Substitutions in a minibinder against a Bacteroides DUF3791 protein

The target is a DUF3791 domain-containing protein from Bacteroides.

Target sequence: MEELMKGMSLNAAKIELMVFVIDEFAKLHGLKYKQAYSYLDFHGGLAFLEKHYDVEHTLSFNEILSDVSQVCINRGGMIQ

Starting minibinder: MSRSERVADRIARRIKDPDDRRAVRELARVAIRRGEELGFDEETAEVFLALLERITGISVDRSELRAA

Backbone model:
Amino acid sequence: MEELMKGMSLNAAKIELMVFVIDEFAKLHGLKYKQAYSYLDFHGGLAFLEKHYDVEHTLSFNEILSDVSQVCINRGGMIQ
Amino acid sequence: MSRSERVADRIARRIKDPDDRRAVRELARVAIRRGEELGFDEETAEVFLALLERITGISVDRSELRAA
């Protein structure tokens, strides 16, 4: 039970960060919410956030957006 | 109860396993907070379901969104 609740709390935190990043990326670039999600997912930005959550959630929002944007550009994305 | 909370409860209710249901409800509460800030719409709920599946492997039929 404790391991499940611990894992669920981390999962909730990861989803919360992703929702926040998708929203702010959409606002920054004038995208619809689903467009921002699809771009960030296709170009590896969400996978990056999931994999590096431990570090990324400690950074300022501008730093997080910069990291995610650069990851996507490195993976063929065209939005900067 | 807000519309986002009703949708979250409907999604969680579809899960038969008590532990999985509790996990889905907790994750849905996170999305409700963001949805209320953005204004609830089907697009936001669809993204939540996609993130839920990505992170937990739990899949919920998108038809559940249209009943809300």

Every structure and binding outcome here is predicted, and none is measured.

The first mutant, V30H+I55D, sharply lowers predicted affinity. In the starting binder, V30 rests against target E16, and I55 lies among target N11, K14, I15, M18 and E50. The mutant cannot be placed reliably, but an aspartate would plausibly suit neither the nonpolar I15 and M18 nor the acidic E50. The starting design remains the current lead.

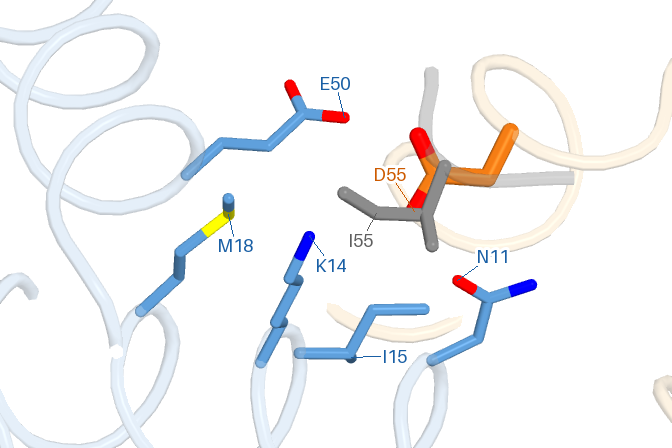
Binder I55D beside target N11, K14, I15, M18 and E50, with the old side chain gray, the new one orange and target residues blue. Only one of the repeated predictions is pictured each time, with dashes for its possible hydrogen bonds; a bond that most other predictions lack is treated as absent in the text.

Computed for E43D+L51A is weaker binding, and the pair is dropped. Binder E43 originally meets target K34, while L51 sits against target M18, I22 and Y37. No dependable complex emerges, though alanine would probably leave that hydrophobic patch underfilled.

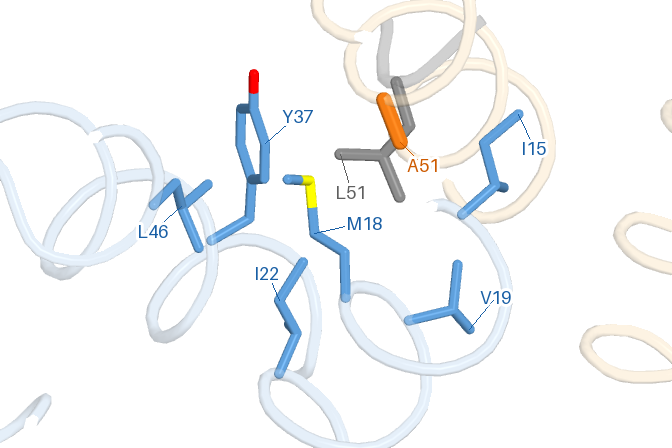
Binder L51A among target I15, M18, I22 and Y37.

D20Q+E43D leaves predicted affinity about as it is and is not kept. Binder position 20 makes no lasting contact in either form, and D43 still reaches target K34. This tolerance points to L51A as the likelier cause of the preceding loss.

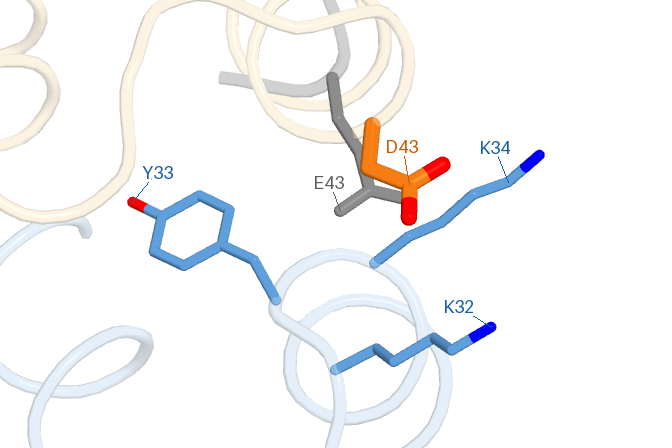
Binder E43D beside target K32, Y33 and K34.

The effect of R34Q+E46A+F48R is to lower predicted affinity, so it is discarded. Binder R34 had lain on target V19 and F20 and formed a salt bridge with D23, while binder E46 had paired with target K34. Binder F48 had no stable target contact. Removing the charge pairs may be costly, but the mutant's placement is too uncertain to tell.

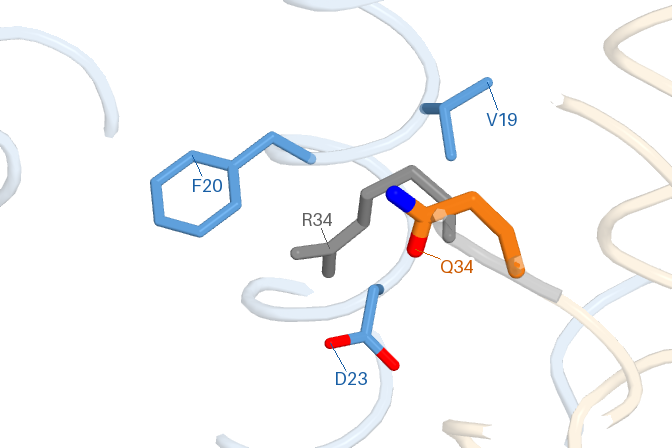
Binder R34Q, laid onto the earlier pose, with target V19, F20 and D23.

Binding computed for L27V+L51I is essentially unaltered, and the current lead stands. Binder V27 keeps target I15 but loses A12, and I51 keeps target M18 and I22 while trading Y37 for I15. Binder R34 and L38 also lose target V19 and Y33, respectively. Similar aliphatic side chains seem acceptable at both sites.

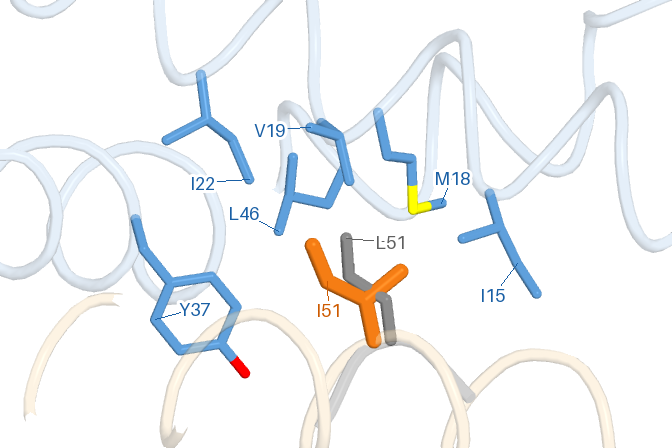
Binder L51I among target I15, M18, I22 and Y37.

R33L+L51F greatly weakens predicted affinity and is rejected. Binder R33 had no consistent target contact, so suspicion falls on position 51, where a rigid ring may not fit against target M18, I22 and Y37. There is no trustworthy model of the complex to confirm this.

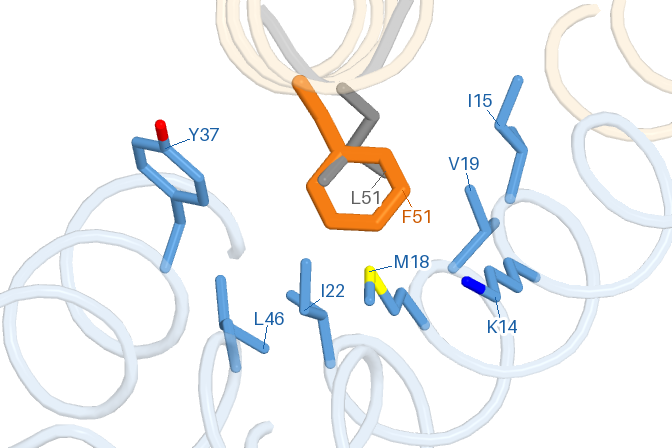
Binder L51F among target I15, M18, V19, I22 and Y37.

With L27H+R54N, predicted affinity drops steeply, and the current lead is retained. Binder L27 had covered target A12 and I15, while R54 had touched target M18 and L46 and formed salt bridges with D41 and E50. The new arrangement is unresolved, but histidine brings polarity to a nonpolar patch, and asparagine lacks arginine's reach and charge.

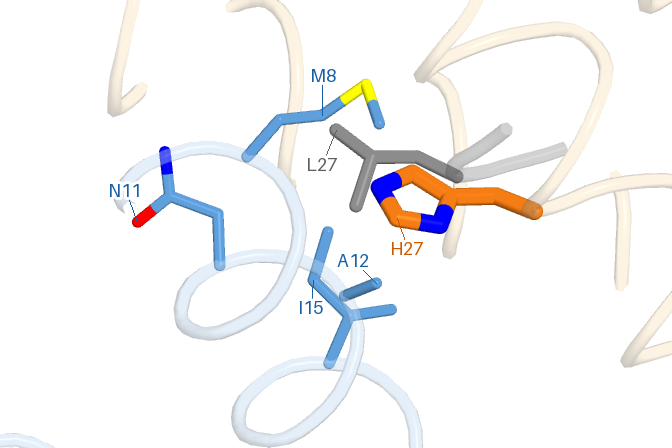
Binder L27H, laid onto the earlier pose, with target M8, N11, A12 and I15.

For E43D+E64L, computed binding is about the same, and neither substitution is adopted. Binder D43 again preserves the contact with target K34, and binder loop position 64 has no steady partner on the target before or after.

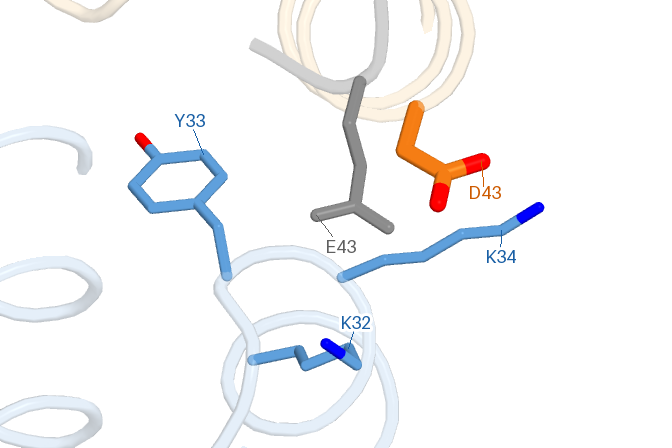
Binder E43D with target K32, Y33 and K34.

A23E+L27V+A50V improves predicted affinity and becomes the current lead. Binder A23 only grazed target M8, whereas the longer, polar E23 hydrogen bonds to target N11. Binder V27 contacts target N11 as well as A12 and I15, although V50 now only brushes target Y37. Elsewhere, binder A31 gains target I15, binder R34 leaves target V19 and D23 for a salt bridge with E16, and binder L38 loses target Y33. The new hydrogen bond is a plausible contributor, but it is not isolated.

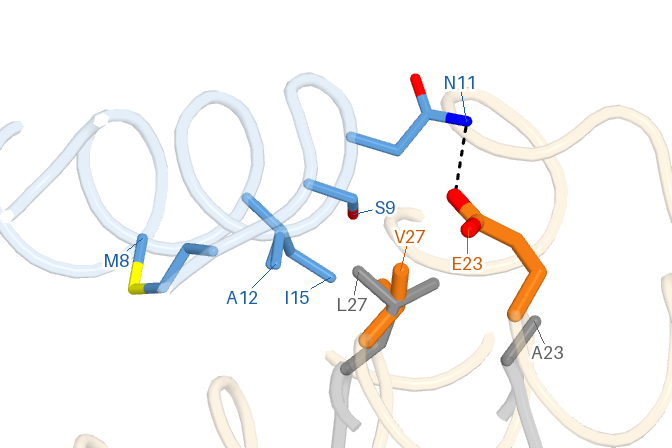
Binder L27V and A23E with target M8, S9, N11, A12 and I15.

Adding V30F+I55V lowers predicted affinity, and both are set aside. Binder F30 touches target A12 in addition to E16, while binder E26 loses its contact with target A12 and its hydrogen bond to the S9 backbone. Binder V55 exchanges target E50 for I15. The ring may displace E26, although the smaller valine could also matter.

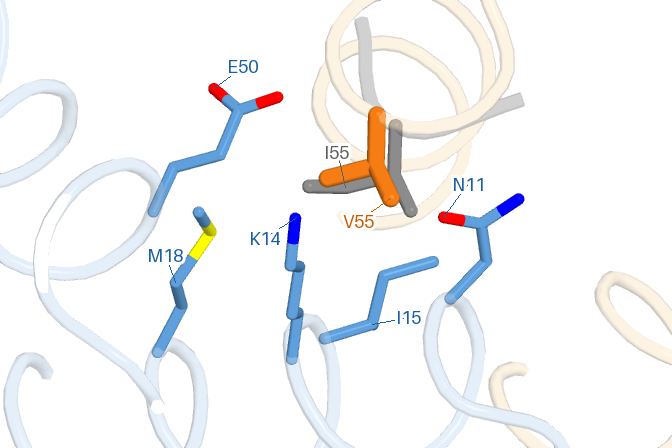
Binder I55V among target N11, K14, I15, M18 and E50.

Computation gives weaker binding for E26D+E43Q, which is not kept. Binder Q43 sits more closely against target K34, but D26 loses both target A12 and the hydrogen bond to the S9 backbone. Aspartate preserves the charge, so its shorter reach is the likely difficulty.

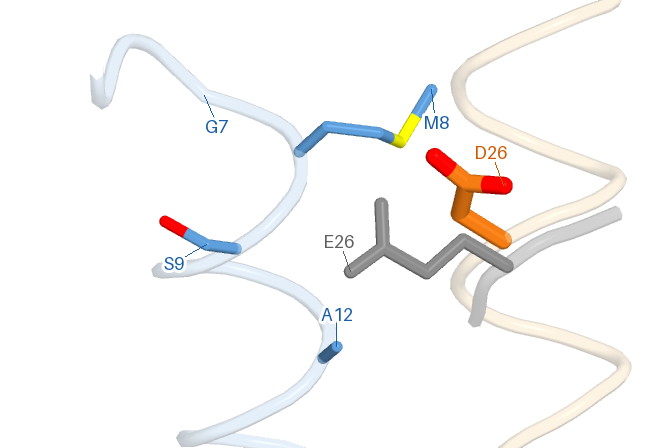
Binder E26D near target G7, M8, S9 and A12.

L38I+I55V strengthens predicted affinity and is carried forward. Binder I38 keeps target F20 and D23 and adds Y33, whereas V55 keeps target N11 and M18 but loses K14 and E50. Binder V30, V50 and L51 gain packing against target A12, Y37 and I22, respectively. Since I55V occurs in both a loss and a gain, its companion substitution may decide the result.

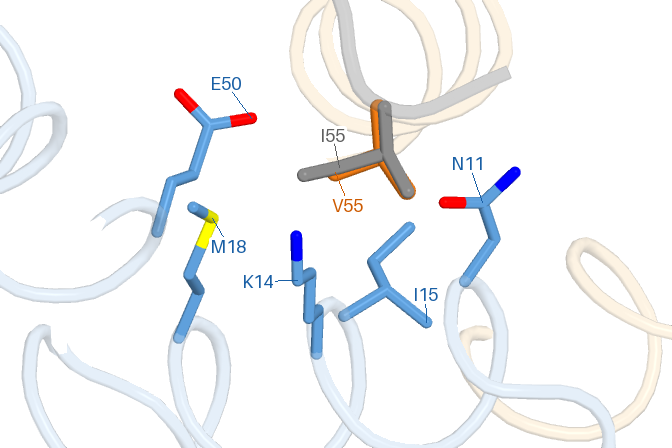
Binder I55V beside target N11, K14, I15, M18 and E50.

Introducing R34K+V55F raises predicted affinity, making this mutant the current lead. Binder F55 spreads beyond target N11 and M18 to K14, I15 and E50, a broad surface that appears to suit an aromatic ring. Binder K34 touches target E16 and V19, giving up F20 and the E16 salt bridge. Among other shifts, binder E23 gains a hydrogen bond to target S9 and binder V50 loosens from target Y37. Neither substitution can be credited alone.

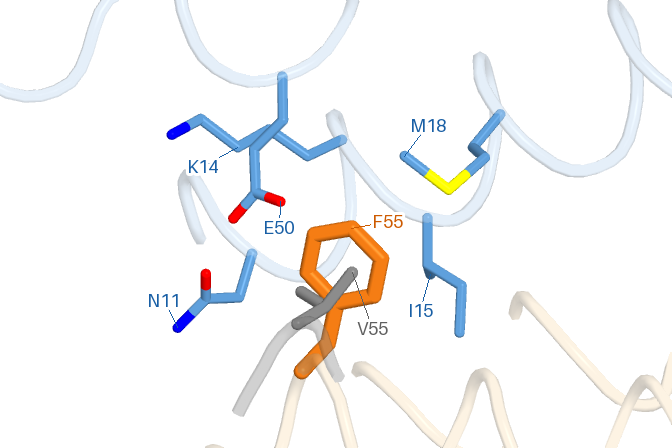
Binder V55F among target N11, K14, I15, M18 and E50.

Computed binding for V30R+T44G is far weaker, and the pair is discarded. Binder V30 had rested on target E16, and binder T44 on target Y33. No reliable binding mode is found. Glycine removes a contacting side chain and may destabilize the helix, while arginine, despite a charge complementary to E16, may be too bulky, as histidine and phenylalanine may have been.

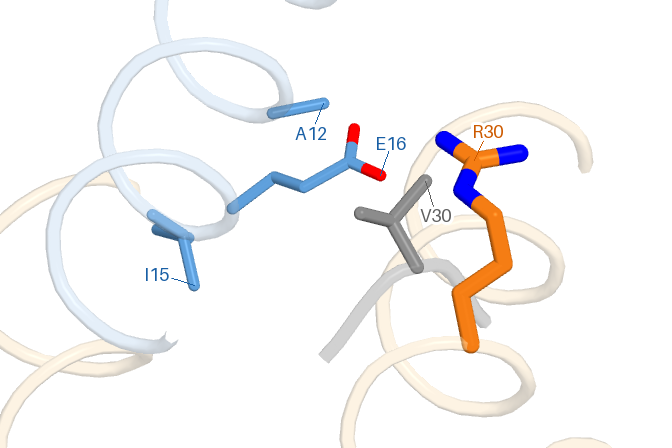
Binder V30R near target A12, I15 and E16.

D19R+K34R+V47I severely weakens predicted affinity and is also discarded. Binder D19 had no persistent contact, and arginine occupied binder position 34 in earlier leads. Binder V47 had nestled against target Y33, K34 and Y37, where isoleucine might crowd. Without a credible complex, however, the contacts do not explain so large a loss.

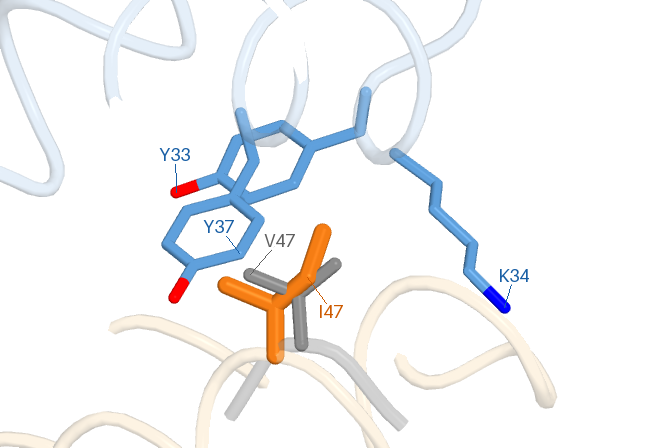
Binder V47I with target Y33, K34 and Y37.

The effect of F40E+T44V is higher predicted affinity, and it becomes the current lead. In the binder's loop, F40 had no regular target partner, whereas E40 lies against target K32 and Y33 and accepts a hydrogen bond from the Y33 backbone. Binder V44 keeps threonine's contact with target Y33. The binder also shifts, bringing its D20 onto target M8 and its E23 onto target M8 and S9. Binder E23 loses its hydrogen bond to target N11, and binder V27 and A31 lose target N11 and I15, respectively. The gain may reflect the loop anchor, the shift or both.

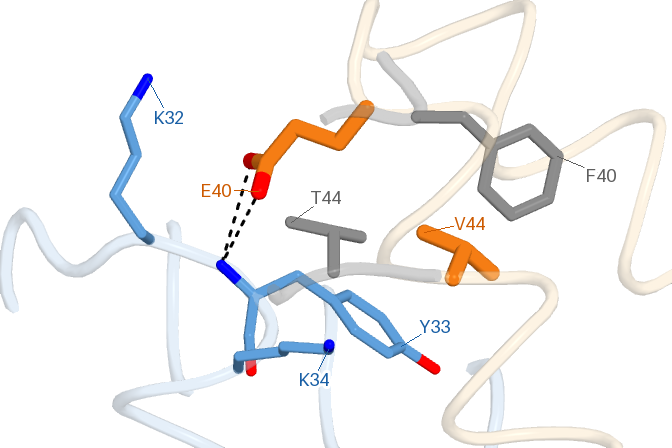
Binder F40E and T44V with target K32, Y33 and K34, the old binder laid onto the new pose.

Weaker binding is computed for V50A+F55S, which is not adopted. Binder position 50 only skims target Y37 in either form. Binder S55 retains just target I15, losing the ring's packing on N11, K14, M18 and E50 and a backbone hydrogen bond to N11. Binder R54 trades a hydrogen bond to target Y37 for a salt bridge with target E50, which apparently does not compensate.

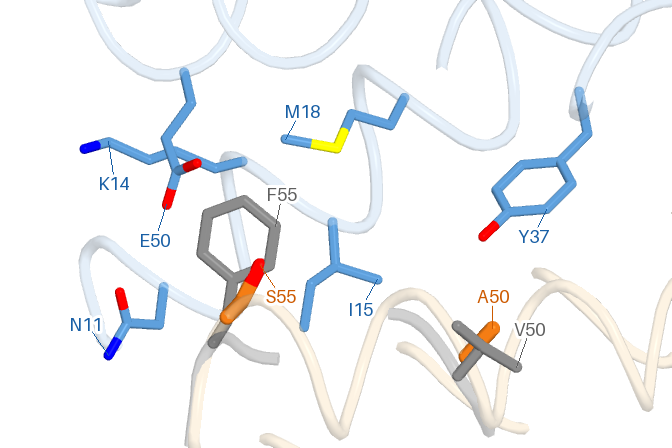
Binder F55S and V50A with target N11, K14, I15, M18, Y37 and E50.

The best design overall therefore carries A23E+L27V+R34K+L38I+F40E+T44V+A50V+I55F. It is predicted to bind far better than the starting design, through a confidently modelled interface.

Final sequence: MSRSERVADRIARRIKDPDDRREVREVARVAIRKGEEIGEDEEVAEVFLVLLERFTGISVDRSELRAA

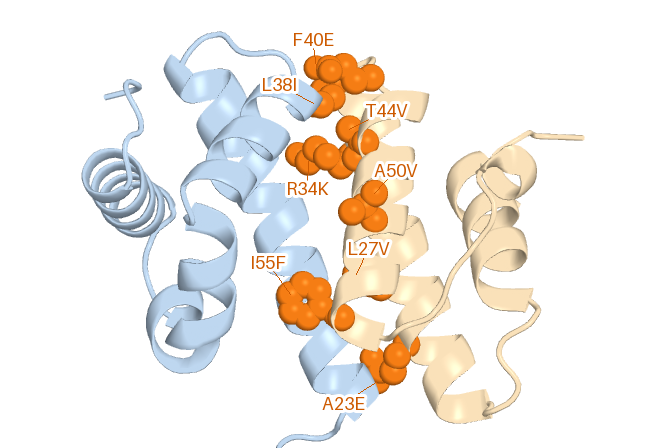
The final complex, with the target pale blue, the binder pale orange and side chains that differ from the start as orange spheres.

Taken together, the predictions favor a closely fitted hydrophobic face over target A12, I15 and M18. It uses valine or leucine at binder position 27, leucine or isoleucine at 51, and a nonpolar side chain at 55, where phenylalanine appears in the best design. Binder I38, V44 and V47 extend this face around target Y33. At the edges, the favored binder has glutamates at 23 and 26, a glutamate at 40 to reach the target Y33 backbone, and complementary charges: binder K34 with target D23, binder E46 with target K34, and binder R54 with target D41.

Because substitutions come in groups, individual preferences remain inferences. With that limit, the predictions disfavor binders with bulky residues at 30, alanine or phenylalanine at 51, small polar residues at 55, histidine at 27, a shortened acid at 26, glycine at 44 or isoleucine at 47, as well as binders stripped of their salt-bridging charges.